# Shaping a minibinder against ribosomal protein bS20

Let's begin with an arginine. It sits midway along a target helix, with more arginines on the turns to either side, forming a stripe of positive charge. The target is bS20, a protein of the bacterial small ribosomal subunit, and facing it is a 94-residue helical minibinder.

Here is the target: MPHHKAYKKSMRKDARARQENRAYRSQMRSIVRKVRESRTQAEGQEVLRQAVSILDHLASKGVIHRNNASNHKSKLSQYVAKLPA

And here is the starting binder: SEKDKILYEIVDKLDELLDEDSEETIAYIFYLIKKNGISKLDVFKRASFELFDSAEEFVYVLKKVGDEDALNSIREYAKEDKWAKMAVDAVENQ

Our arginine is the target's R29, flanked by R25 and R33. Nothing you will see has been made or assayed; every structure and every effect on binding is a prediction. We compare each design with the parent sequence, meaning the best one so far, and changes are always to the binder.

## L51R/Y60F

L51R/Y60F is predicted to be very harmful, and the complex cannot be placed reliably. The binder's L51, in a loop, only grazes target R29, while Y60 in helix 4 has no lasting partner. An arginine beside R29 could be repelled, though we can't separate that from the loss of the tyrosine hydroxyl.

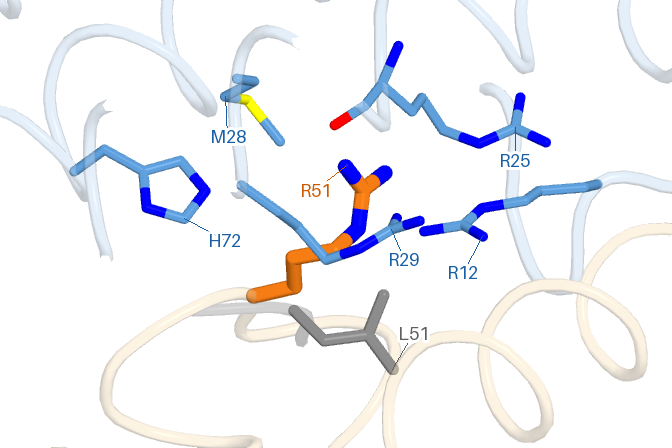
L51R laid onto the parent's pose near target R25, M28 and R29, with the old side chain gray, the new one orange and target residues blue. Here and below, any dashes link polar atoms that lie close in one sampled model; only those that persist from model to model count as bonds in the text.

## Y8I/F49I

Y8I/F49I underperforms badly in silico. In the parent, Y8 of helix 1 lies against target R33 and hydrogen-bonds to E37. F49 of helix 3 nestles among target V32, R36, L76 and Y79. Isoleucine offers neither a hydroxyl nor a broad ring, which may be why no dependable pose emerges.

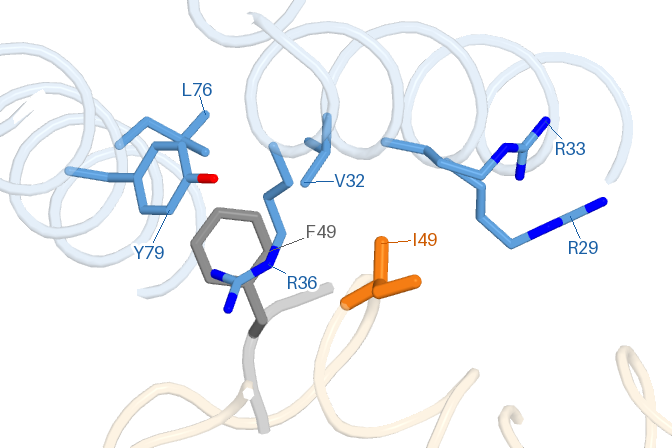
F49I with target V32, R36, L76 and Y79.

## D15M/L18M

D15M/L18M, both in helix 1, is predicted to be harmful. Methionine 15 still lies along target R25 and R29, but the aspartate's salt bridges to them are gone. M18 reaches R25, where leucine had no steady contact, and the pose shifts. Extra nonpolar contact seems a poor trade for charge pairing here.

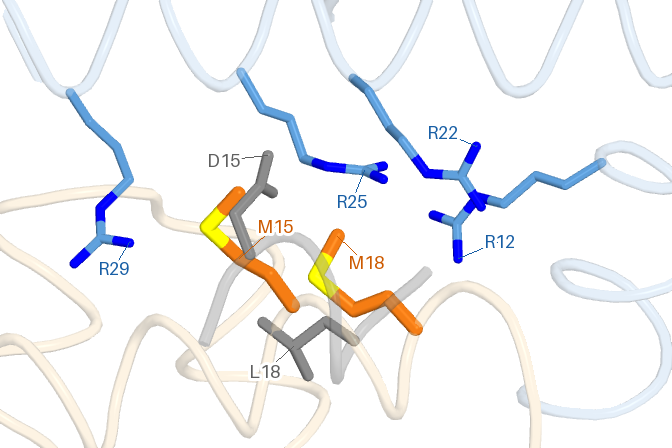
D15M and L18M with target R22, R25 and R29.

## Y8K/F49H

With Y8K/F49H, the design falls far below the parent in silico and has no trustworthy pose. Lysine would put a positive charge where tyrosine rested on target R33. Histidine keeps a ring at 49, but a smaller, more polar one that probably suits target V32 and L76 less well.

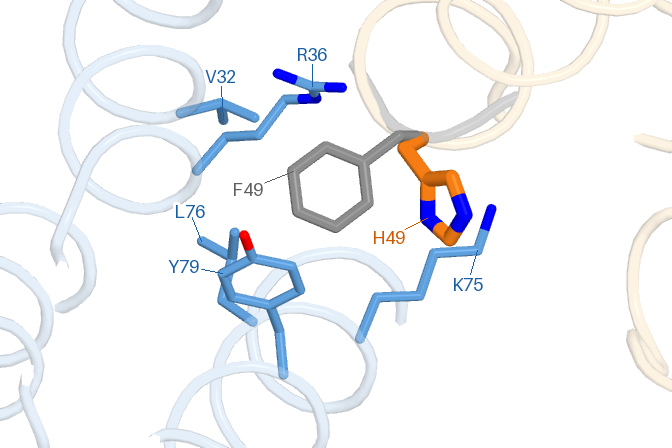
F49H laid onto the parent's pose, with target V32, R36, L76 and Y79.

## D12A/E57W

D12A/E57W is also predicted to do great harm, leaving the binding mode unresolved. Alanine removes the salt bridge between helix 1's D12 and target R29. E57, in helix 4, has no regular partner, but a bulky tryptophan there costs another negative charge against a basic target.

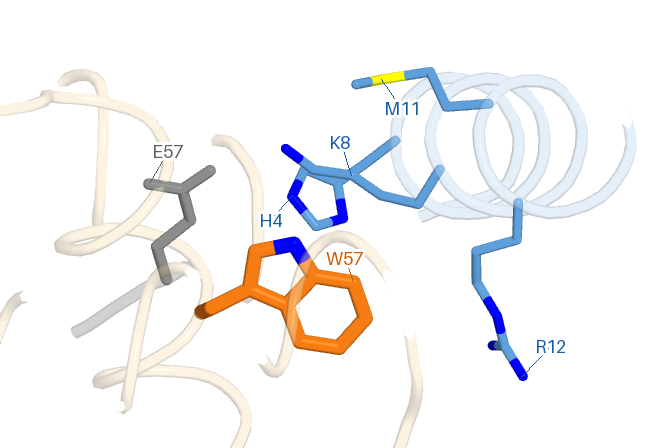
E57W with target H4, K8, M11 and R12.

## E50I/K82R

In silico, E50I/K82R underperforms by a wide margin, with no credible docking. E50 in helix 3 leans on target R33 and pairs with its charge, which isoleucine cannot do. K82R conserves the charge at a helix 6 position without stable target contact, so E50I is the likelier cause.

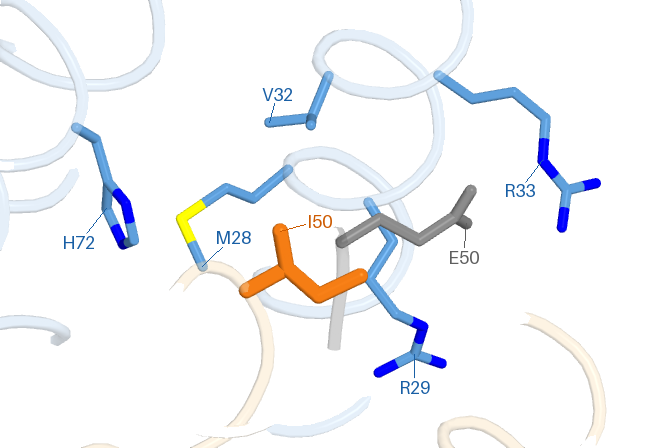
E50I with target R29, V32 and R33.

## F49H/Y60N

F49H/Y60N is predicted to be harmful, and again the pose is uncertain. This time binder Y8 is intact, which strengthens the suspicion that histidine fits poorly in the hydrophobic patch around F49. Still, Y60N removes a ring from helix 4 and could disturb the binder itself.

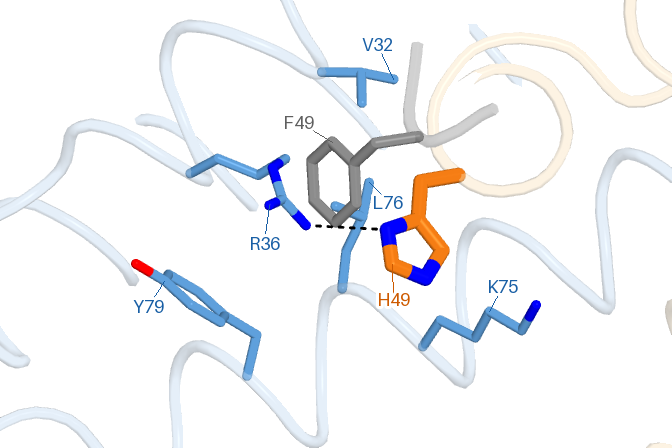
F49H among target V32, R36, L76 and Y79.

## D4N/E56M

D4N/E56M is predicted to be helpful, and it becomes the parent sequence. Position 4, in helix 1, only brushes target R36 before and after. M56, in helix 4, just reaches target H4, where glutamate had no steady partner.

Such faint contacts hardly explain the gain, so look elsewhere. The binder's D81 gains a salt bridge to target K75 and its W83 meets H72, while its D53 lets go of N68. The interface may simply be settling differently.

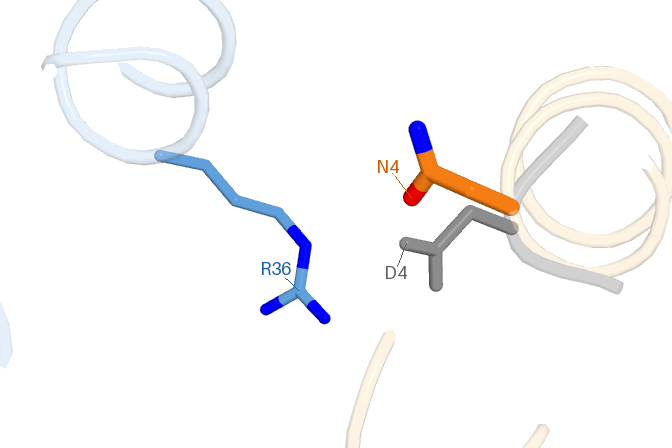
D4N beside target R36, with the old binder laid onto the new pose.

## D12N/E20L

Against this parent, D12N/E20L underperforms severely in silico and yields no reliable complex. The binder's D12 now bridges target R29 and R33, and asparagine keeps its shape but not its charge. Leucine also neutralizes E20, a loop residue that skims target R12. Lost charge is a plausible cause at either site.

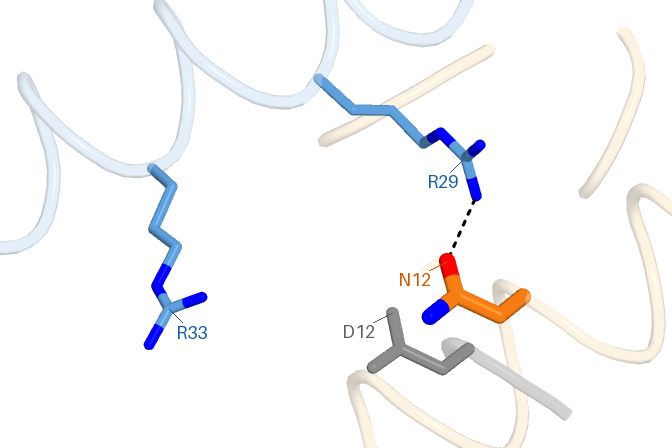
D12N with target R29 and R33.

## D19E/F49I

The prediction for D19E/F49I is that it is harmful. In helix 1, the longer E19 keeps the salt bridges to target R22 and R25 and adds one to R18. I49 retains a backbone hydrogen bond with target H72 but loses the ring's contacts with V32, R36, L76 and Y79. That loss probably outweighs the added charge pair.

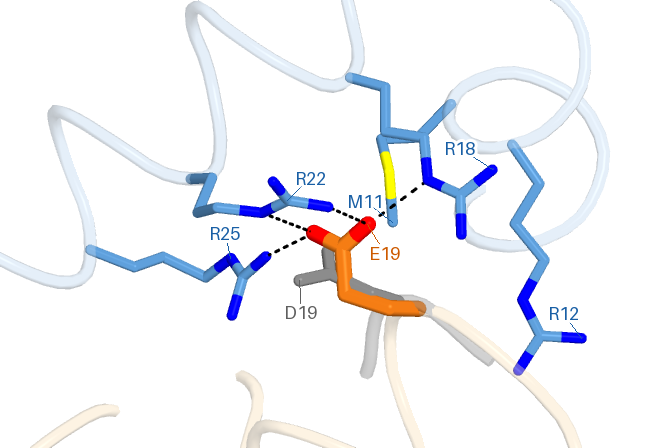
D19E with target R12, R18, R22 and R25.

## D12E/M86N

D12E/M86N underperforms heavily in silico. Glutamate preserves the salt bridges to target R29 and R33. In helix 6, N86 loses methionine's slight touch on target N71, and the binder's Y8 loses its hydrogen bond to E37. These small differences don't account for so large a drop, but keeping the charge at 12 is no guarantee.

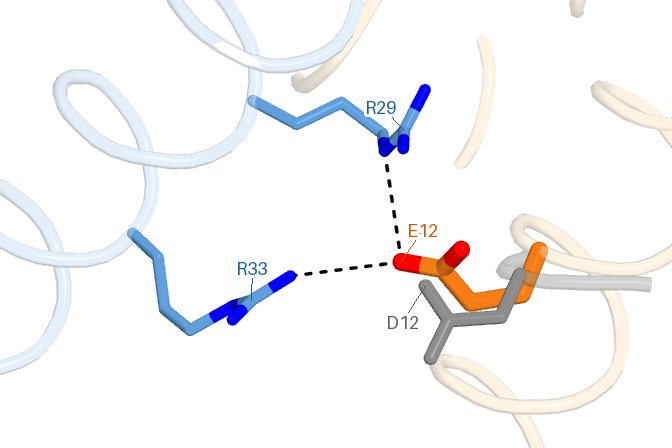
D12E with target R29 and R33.

## D53Y/W83S

D53Y/W83S outperforms the parent by a wide margin in silico, and we carry both changes forward. In helix 4, D53 touched and hydrogen-bonded to target Y7. The tyrosine spreads across Y7, I64 and N68, and hydrogen-bonds to N68 and the backbone of H65. A ring with a polar tip seems well suited to this mixed surface.

Meanwhile, S83 in helix 6 gives up tryptophan's contacts with target N68, N71, H72 and K75, now only grazing N71 and K75. Removing that bulk might let the tyrosine settle in, but neither change is tested alone.

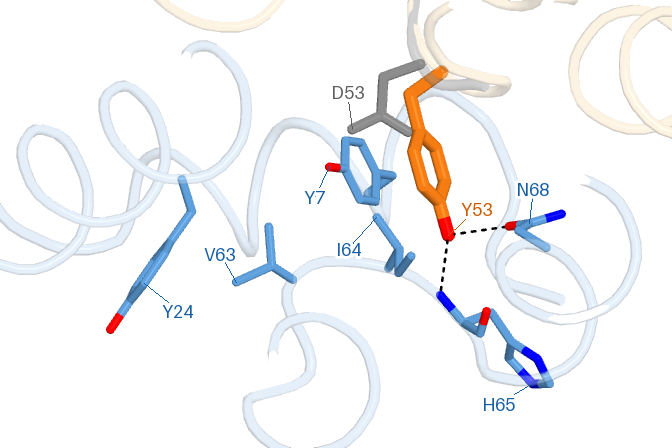
D53Y with target Y7, I64, H65 and N68.

## N4Q/F49H

N4Q/F49H is predicted to be strongly harmful, with no convincing pose. In the current parent, the binder's N4 hydrogen-bonds to target R36 and E37, and the longer glutamine may misplace that amide. Histidine again displaces phenylalanine from the patch around target V32 and L76, so either could be responsible.

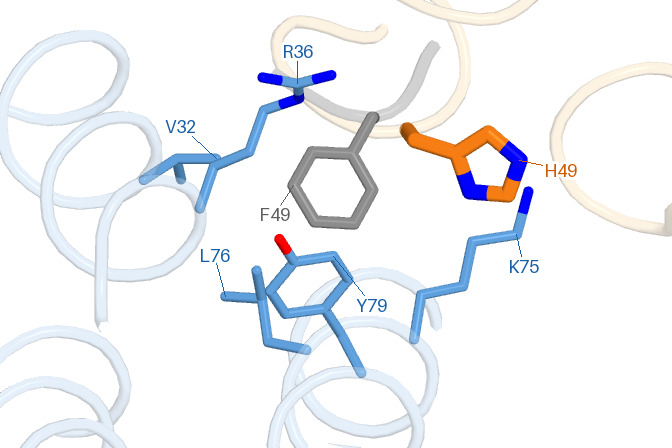
F49H laid onto the parent's pose near target V32, R36, L76 and Y79.

## L51N/A90L

L51N/A90L underperforms sharply in silico, and its placement is unreliable. The binder's L51 now rests on target R25 and M28, a contact that asparagine would make more polar. A90, in helix 6, shares a backbone-to-backbone hydrogen bond with target H4, and leucine might crowd that close approach.

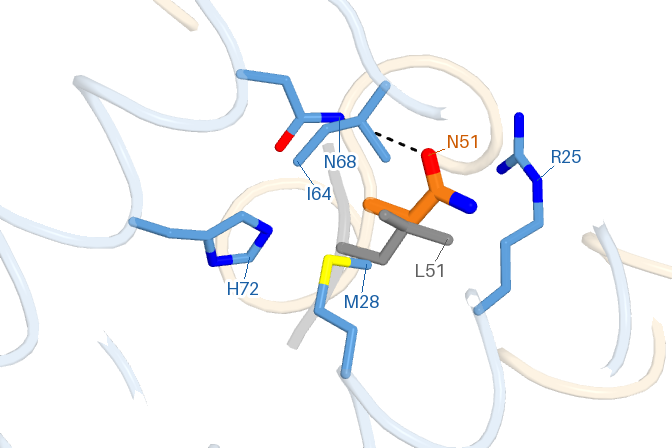
L51N with target R25 and M28.

## L51D/Y53D

For L51D/Y53D, the predicted effect is harmful. D51 still touches target M28 and even gains a salt bridge to R29. Back at aspartate, position 53 holds target Y7 but loses I64, H65 and N68. This fits a real role for the tyrosine, although losing the leucine may matter too.

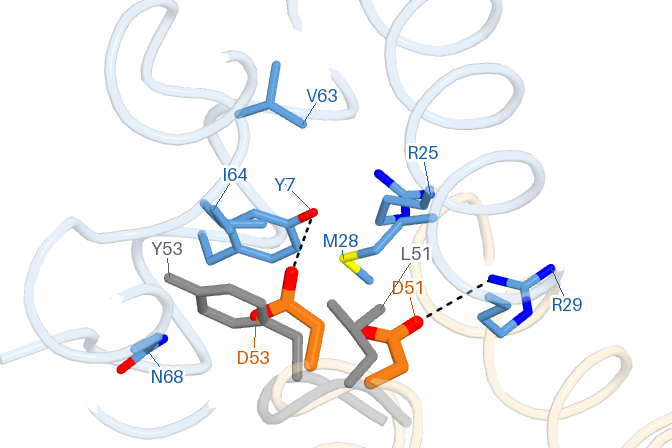
L51D and Y53D with target Y7, M28, R29, I64 and N68.

## E20A/E57M

E20A/E57M is predicted to be very harmful. In this parent, the binder's E20 pairs with target R18, while E57 forms a salt bridge with K8 and a hydrogen bond with H4. Neither replacement keeps a steady contact, and the binder's L17 and L18 lose backbone hydrogen bonds to target R12. These acids probably help anchor the target's basic N-terminal stretch.

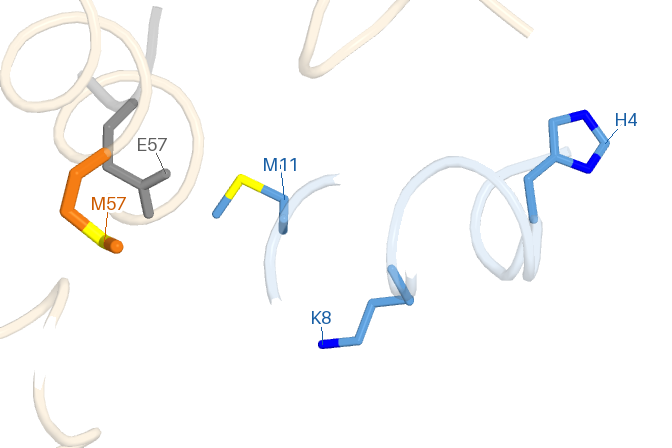
E57M with target H4, K8 and M11.

## The resulting binder

The best design is D4N/D53Y/E56M/W83S. It far outperforms the start in silico, and its interface is predicted with confidence.

Its sequence is: SEKNKILYEIVDKLDELLDEDSEETIAYIFYLIKKNGISKLDVFKRASFELFYSAMEFVYVLKKVGDEDALNSIREYAKEDKSAKMAVDAVENQ

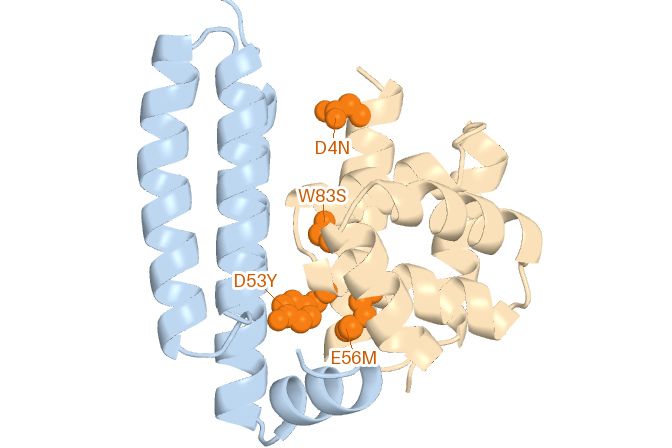
The final complex, with the target pale blue, the binder pale orange and the side chains that differ from the start as orange spheres.

## What bS20 wants from a binder

So what do the predictions favor? Because changes come in pairs, each assignment is an inference. First, they favor acids facing the target's basic residues: binder D12, D15 and E50 along the R25, R29 and R33 stripe, D19 and E20 at R18, and E57 at K8.

They also favor well-placed rings. Binder F49 fills the patch around target V32, L76 and Y79, Y8 spans R33 and E37, and Y53 covers Y7, I64 and N68, accompanied by a small serine at 83. Around these, the favored binder has leucine at 51 against target M28, asparagine at 4 beside R36 and E37, and methionine at 56 against H4 and Y7.

The predictions argue against neutralizing the contacting acids, bringing positive charge toward the arginines, or replacing F49 with isoleucine or histidine. And even on so basic a target, an added salt bridge may not repay the loss of a well-seated ring.